# Fitting a helical minibinder to a DUF4304 protein

The surface this binder covers, on a DUF4304 domain-containing protein from Bacteroidota, combines tryptophan-bearing loops, a small tyrosine and valine patch, and a helix carrying both aromatic and charged side chains. Polar groups lie between them.

Target sequence: MTTAKDIQTDFIKTYLKPTLKEHGFKTSGQTWWKSKGDFFLVINLQNSQWNSKEELSFCLNIGVALTEKLADKEKKKATYVDLATQVREDAYLTEERQQIKKSQGGWLGYKITDKTNLSEFITDFKIDLEDNILKILNSFETLHDCITFYQKFGFWGDNLKRQIEDCGLKTN

The starting minibinder has 63 residues and meets this surface with two helices: MTQREENIILIILNKIEDGVEYGEHKIRKSGDKSEKAKEIIKLLEKAKKLIEQLKEEFIKLLS

Folding the sequences together gives this model.
Amino acid sequence: MTTAKDIQTDFIKTYLKPTLKEHGFKTSGQTWWKSKGDFFLVINLQNSQWNSKEELSFCLNIGVALTEKLADKEKKKATYVDLATQVREDAYLTEERQQIKKSQGGWLGYKITDKTNLSEFITDFKIDLEDNILKILNSFETLHDCITFYQKFGFWGDNLKRQIEDCGLKTN
Amino acid sequence: MTQREENIILIILNKIEDGVEYGEHKIRKSGDKSEKAKEIIKLLEKAKKLIEQLKEEFIKLLS
């Protein structure tokens, strides 16, 4: 019997991991990171706590960790807890893509069921990840770029600025 | 407190907010349109606003 989790596992193995690796991300578990020097780009896949065999929801927590603040003493790995700022995938998407996701019935980002056609799911998800999320994340060359994007997101934007200032890092 | 502990608290507040959002989702999915269901949704929306206020106050304290 194929479960919703089985389909998500195939999605992660056949599409998500290879695609993020191609874009230079390293991974452990359900977290991906990529160094940009003074900061890391981080993507974390968070499953709903209320998933079943028939239906699961998951979201992406996406943001920036400051290299000087990483728990990793070697400064080579960033994790979800290292994030100075994070917002979910909708913040990177067009209004059209947000409405399409909402119409698919997931309460936490994306929805996979035990009847989901994996190929169709990937085709749809690819628009969000490759044409939107990664395009924006890859455009961040400096901490100033990060501040400019995240400043519109309330306390997460404020937290980014606070942590940058705590480090004495330049933002221009 | 360490910066890691601060980040963990913010993550926990986000997960609590997720639980509130899930509660609303379940009520909407049930199709219950009673006045009781409407009042419960109002309380859950108030809880979400309070959680957002707590995050804002928390960051102010850290500044």

All structures here, and all verdicts on whether an edit helps, harms or preserves binding, are computed rather than measured. Each round edits the best design so far, called the parent, and its edits are carried forward only if predicted binding improves.

## 1. E52D

What happens when E52D shortens an acidic side chain on the binder's second helix? Predicted binding is about the same, so the parent stays. Glu52 only grazes target Phe155, and aspartate makes no lasting contact, so there seems little to lose.

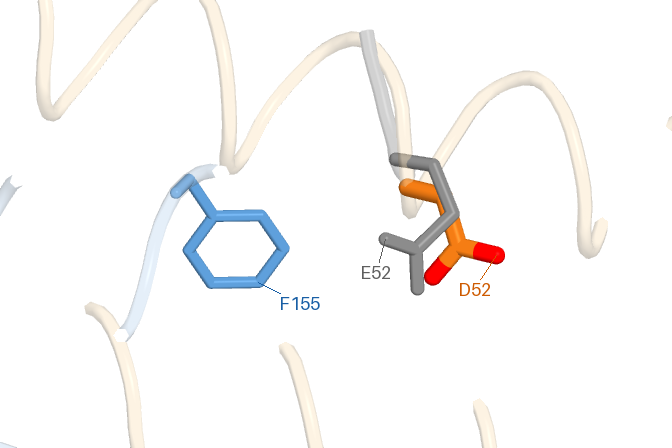
E52D beside target Phe155, with the old side chain gray, the new one orange and the target residue blue. The close-ups each come from a single predicted structure, whose polar contacts are dashed; only those that persist from model to model count as bonds in the text.

## 2. I59V

Does removing one carbon further along that helix, with I59V, matter? The design is predicted to bind better and becomes the parent. Valine keeps isoleucine's contacts with target Phe155 and Asn159 and adds Asp158, perhaps because a smaller side chain lets the helices settle closer.

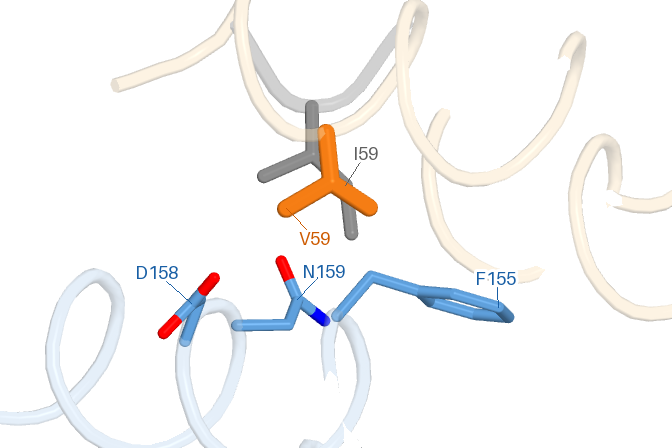
I59V with target Phe155, Asp158 and Asn159.

## 3. Q3T

How does Q3T fare, near the start of the binder's first helix? The modelled interface improves, and the edit is kept. Glutamine lies against target Lys69 and Gln163, hydrogen bonding to the latter. Threonine bonds to Lys69 instead, and its shorter side chain may be easier to hold in place.

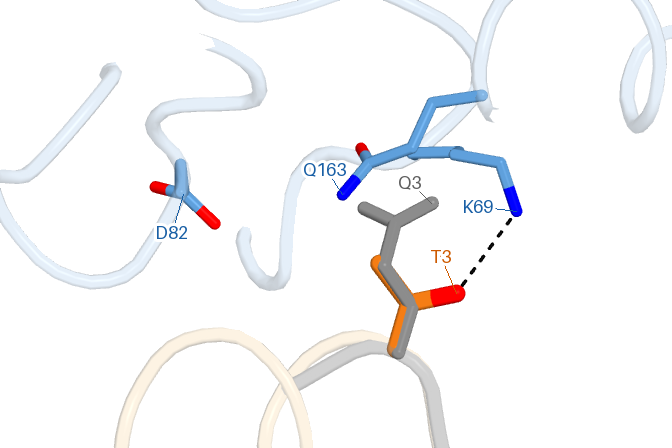
Q3T among target Lys69, Asp82 and Gln163.

## 4. N14Q

What does N14Q do by lengthening an amide midway along the first helix? The calculation is indifferent, and the parent stands. Asparagine brushes target Gln86, Arg88 and Trp156, while glutamine rests against Arg88 without evident benefit.

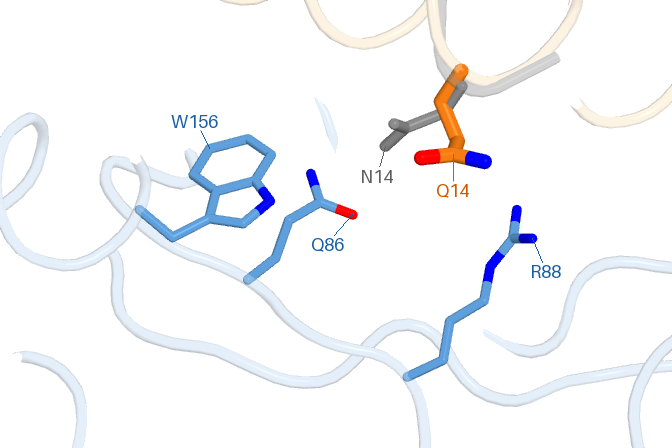
N14Q with target Gln86, Arg88 and Trp156.

## 5. R4K+D18L+E52S

What follows when R4K+D18L+E52S alters both helices? Predicted binding is far weaker, and the set is dropped. Binder Asp18 hydrogen bonds to target Gln46 and forms a salt bridge with Arg88. Leucine can do neither, though it still touches target Trp107 and adds Leu108, while binder Glu21 takes up Arg88.

Binder positions 4 and 8 also lose their packing against target Val81, and Ser52 remains marginal. The lost polar bonds are a plausible cause, but no edit is isolated.

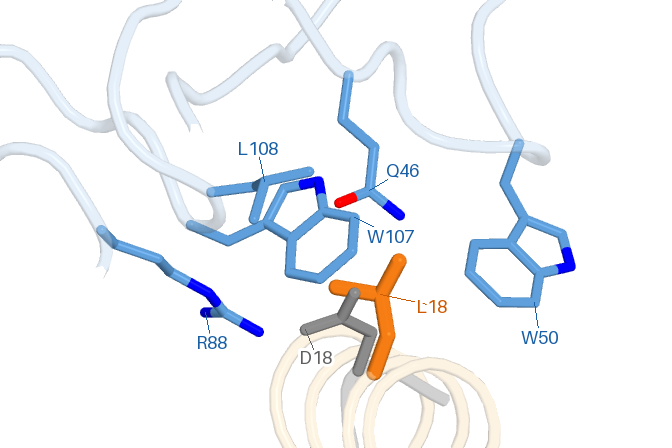
D18L among target Gln46, Trp50, Arg88, Trp107 and Leu108.

## 6. R4Q

Does R4Q, replacing a positive charge with a neutral amide, shift the prediction? It stays about level, so Arg4 remains. Glutamine preserves the contact with target Val81, adds Ala71, and hydrogen bonds to Asp82 and the Lys69 backbone. These extra contacts leave the flat result unexplained.

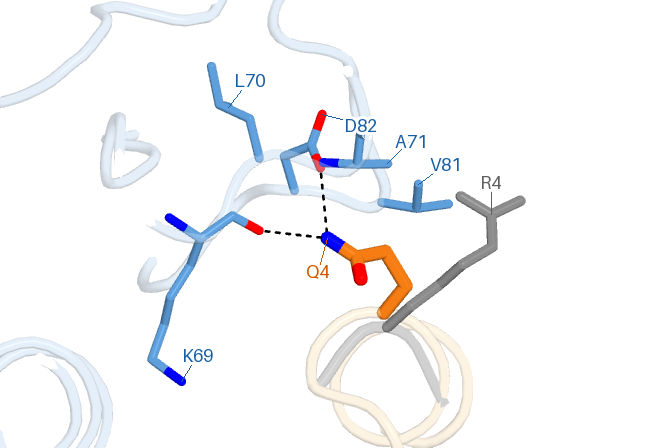
R4Q with target Lys69, Leu70, Ala71, Val81 and Asp82.

## 7. G19E+Y22Q+E56K

How does the calculation treat G19E+Y22Q+E56K? It strongly disfavors the set, which is discarded. Binder Glu19 reaches target Gln49 and hydrogen bonds to Trp50, which glycine only skims. Binder Gln22 still meets target Trp50 and Trp107, but without an aromatic ring, and Lys56 largely gives up glutamate's contact with target Phe155. Either loss might outweigh the gains.

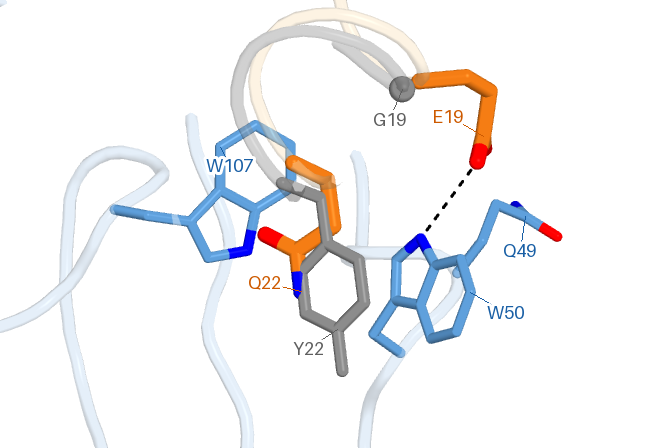
Y22Q and G19E beside target Gln49, Trp50 and Trp107.

## 8. T3Y+L10F+Y22I

What if T3Y+L10F+Y22I redistributes aromatic rings along the first helix? The modelled interface deteriorates sharply, and the parent is retained. Binder Tyr3 trades the hydrogen bond to target Lys69 for one to Asp166, and Phe10 extends from target Trp156 to Phe155 and Asn159. Binder Ile22 still touches target Trp50 and Trp107. Losing the Tyr22 ring is again a suspect, though crowding by the new rings is also possible.

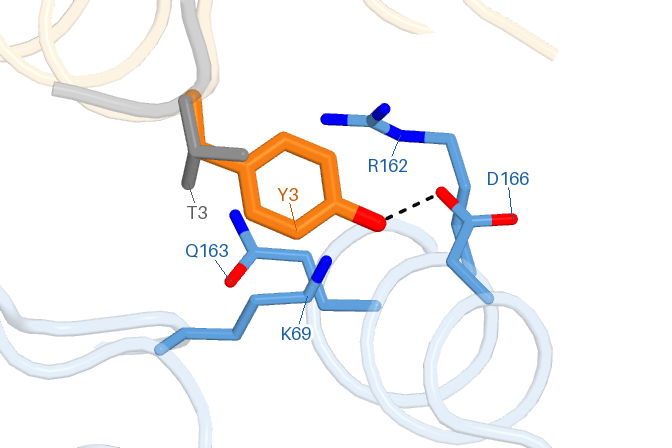
T3Y with target Lys69, Arg162, Gln163 and Asp166.

## 9. G23A

Alanine generally suits helices better than glycine, so what does G23A do in the first helix? Predicted binding hardly moves, and glycine stays. Neither residue makes a sustained contact with the target.

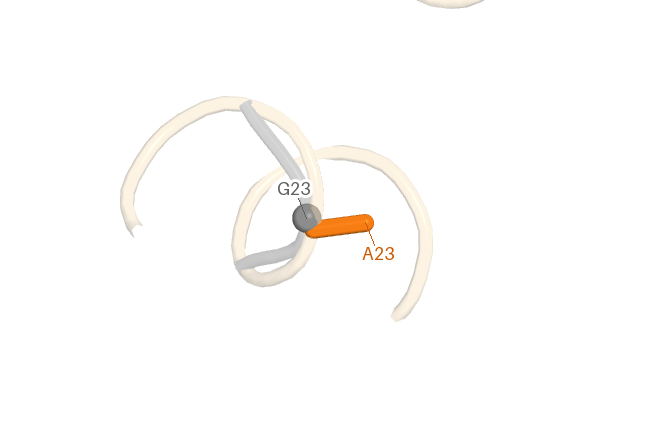
G23A, with no target residue near enough to be drawn.

## 10. N7D

What comes of N7D, which swaps a first-helix amide for an acid of similar shape? The design is predicted to bind far worse and is set aside. Binder Asn7 hydrogen bonds to target Gln163 and the backbone of Val81 and Leu83, whereas aspartate keeps only the Gln163 bond. The likely reason is that an amide can donate hydrogen bonds to backbone carbonyls and a carboxylate cannot.

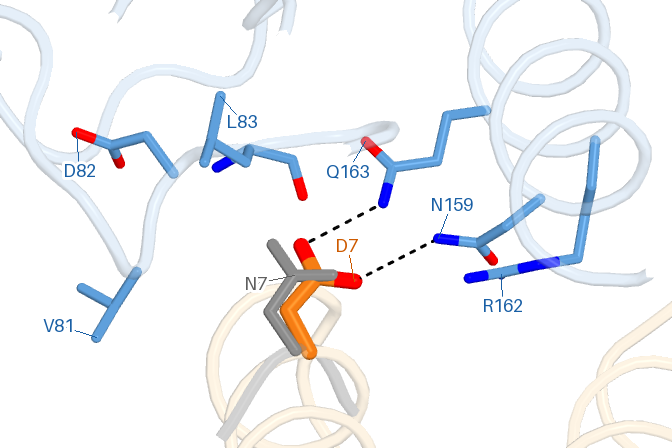
N7D among target Val81, Asp82, Leu83, Asn159, Arg162 and Gln163.

## 11. E6Q

And the opposite exchange next door, E6Q? The modelled interface is about as good as before, and the parent continues. The salt bridge from binder Glu6 to target Arg162 becomes a hydrogen bond, suggesting that a neutral partner of the same reach suffices.

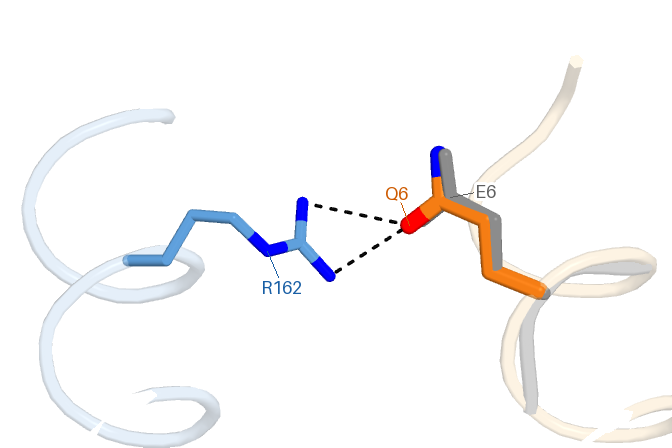
E6Q beside target Arg162.

## 12. I11K

What is the effect of I11K, a turn beyond binder Asn7? Predicted binding is weaker, so isoleucine stays. It covers both Tyr80 and Val81 on the target, while lysine holds only Tyr80, probably a poorer match for this hydrophobic patch. Binder Asp18 also loses contact with target Trp107.

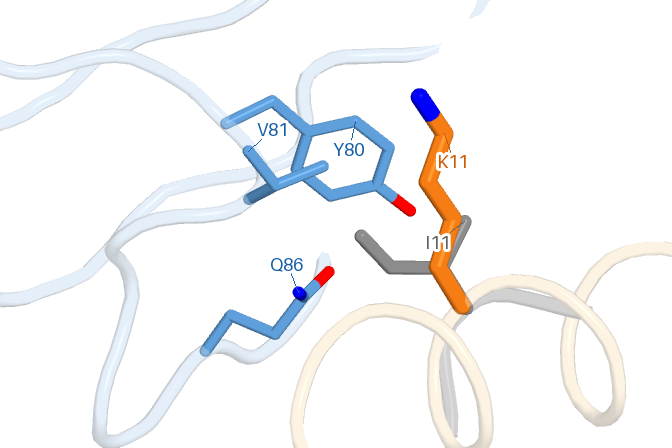
I11K with target Tyr80, Val81 and Gln86.

## 13. I8K

How does the same substitution behave nearby, as I8K? The calculation shows no clear preference, and the edit is not kept. Lysine lies against target Val81 as isoleucine does, presumably using its hydrocarbon stem, although binder Val59 loses contact with target Asp158.

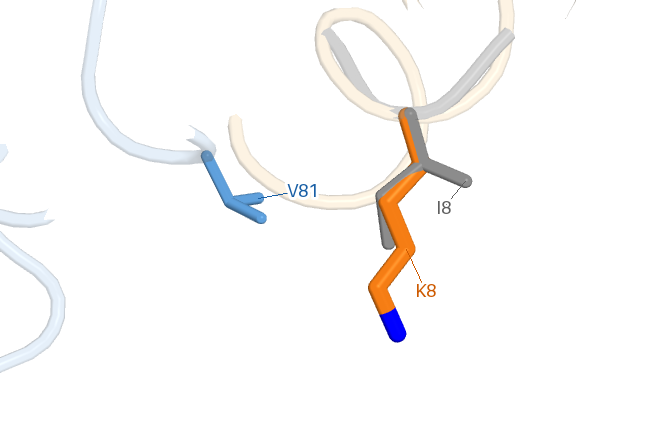
I8K beside target Val81.

## 14. I11H

What does a ring do at binder position 11, with I11H? It is disfavored by the calculation, leaving the parent in place. Like lysine, histidine keeps target Tyr80 and loses Val81, which supports the idea that this position should span both.

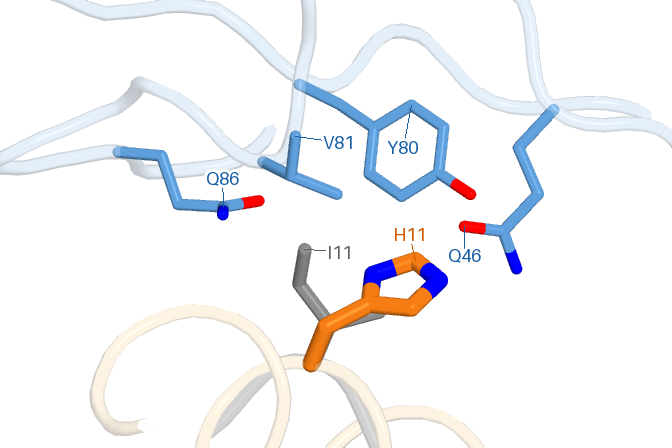
I11H with target Gln46, Tyr80, Val81 and Gln86.

## 15. N7M

Where does N7M lead, putting a hydrophobic side chain in place of the amide? The modelled interface deteriorates, and Asn7 stays. Methionine nestles among target Val81, Leu83, Ala84 and Trp156 but makes none of asparagine's hydrogen bonds. The penalty is smaller than with aspartate, perhaps because packing partly compensates and no charge is buried.

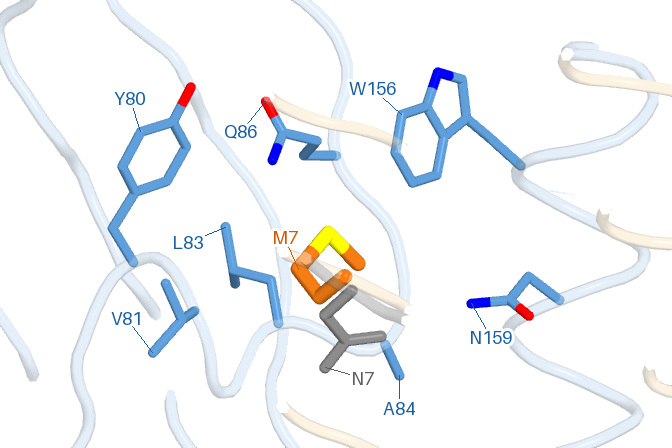
N7M among target Tyr80, Val81, Leu83, Ala84 and Trp156.

## 16. R4V+E6D+V59I

What is the net effect of R4V+E6D+V59I? This design is predicted to bind worse and goes no further. Binder Val4 keeps target Val81 and adds Ala71, but the shorter Asp6 loses the salt bridge to target Arg162, and Ile59 gives up target Asp158. Undoing round 2 probably contributes, while the other edits' shares are unknown.

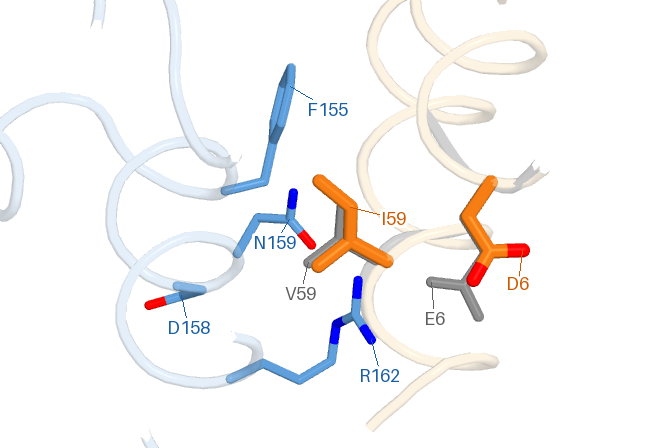
V59I and E6D with target Phe155, Asp158, Asn159 and Arg162.

## 17. Y22K+K55I+E56L

What happens when Y22K+K55I+E56L adds a charge to the first helix and removes two from the second? Predicted binding is much weaker, and the parent holds. Binder Lys22 still meets target Trp50 and Trp107, and Ile55 still meets target Phe155, but Leu56 leaves that ring and merely brushes target Asp158. Once more a large loss accompanies removal of the Tyr22 ring, though never as a lone edit.

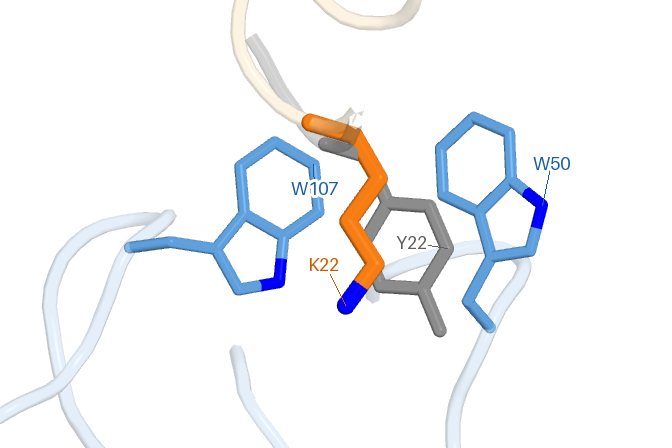
Y22K beside target Trp50 and Trp107.

## 18. R4Q+K55G+E56L

How do two familiar edits fare alongside a new one, in R4Q+K55G+E56L? The combination is favored by the calculation and becomes the parent. Binder Gln4 repeats its contacts from round 6. Gly55 gives up most of lysine's contact with target Phe155, while Leu56 lies against that ring and target Gly154.

Elsewhere, binder Asn7 gains a hydrogen bond to target Asn159, Leu10 gains target Phe155 and Asn159, and Val59 loses Phe155. Since R4Q alone is neutral, repacking around Phe155 may be responsible, but no single edit can be credited.

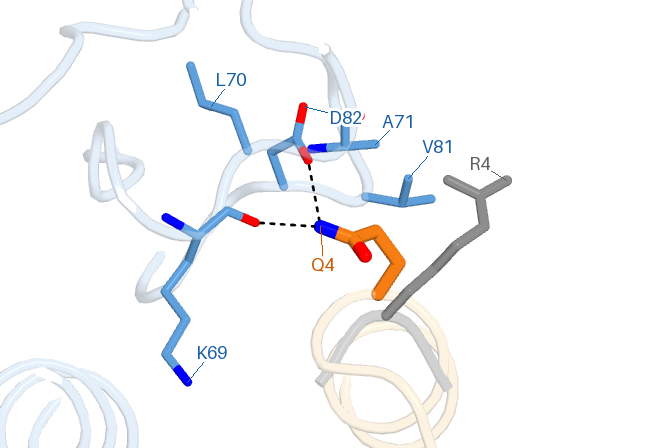
R4Q among target Lys69, Leu70, Ala71, Val81 and Asp82.

## 19. Y22H

What does Y22H do by exchanging one aromatic ring for another? Predicted binding is essentially unchanged, so tyrosine stays. Histidine keeps target Trp50 and Trp107, consistent with a flat ring suiting this site. Binder Asp18 loses contact with Trp107, and Glu52 loses a hydrogen bond to the backbone of target Phe155, at no clear cost.

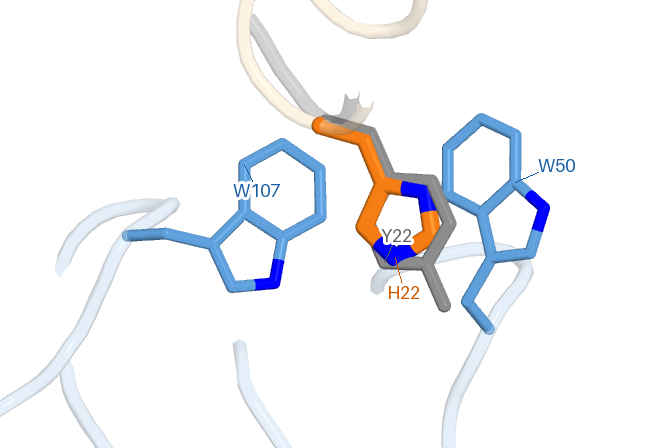
Y22H beside target Trp50 and Trp107.

## What this target wants from a binder

The best design comes from round 18, carries Q3T+R4Q+K55G+E56L+I59V, and is predicted to bind far better than the start.

Final sequence: MTTQEENIILIILNKIEDGVEYGEHKIRKSGDKSEKAKEIIKLLEKAKKLIEQLGLEFVKLLS

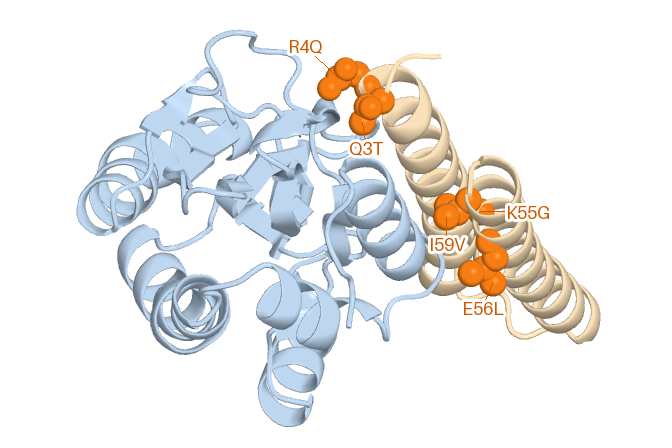
The final complex, with the target pale blue, the binder pale orange and side chains that differ from the start as orange spheres.

The clearest preferences lie on the binder's first helix. The predictions favor asparagine at position 7, bonding to the target backbone at Val81 and Leu83, over either aspartate or methionine. At position 11 they favor a hydrophobic isoleucine spanning target Tyr80 and Val81 over lysine or histidine.

With less certainty, because the losses come from combined edits, they favor aspartate at binder position 18, facing target Gln46 and Arg88, and an aromatic ring at position 22 against target Trp50 and Trp107. Threonine is preferred to glutamine at binder position 3, and position 6 accepts an acid or amide long enough to reach target Arg162. Binder positions 4, 8, 14, 23 and 52 tolerate the single edits tried.

On the second helix, the predictions favor valine at position 59 and, in company with Gln4, glycine at 55 and leucine at 56 beside target Phe155. They argue against trading well-placed hydrogen bonds for hydrophobic bulk, and against assuming that more contacts mean stronger predicted binding.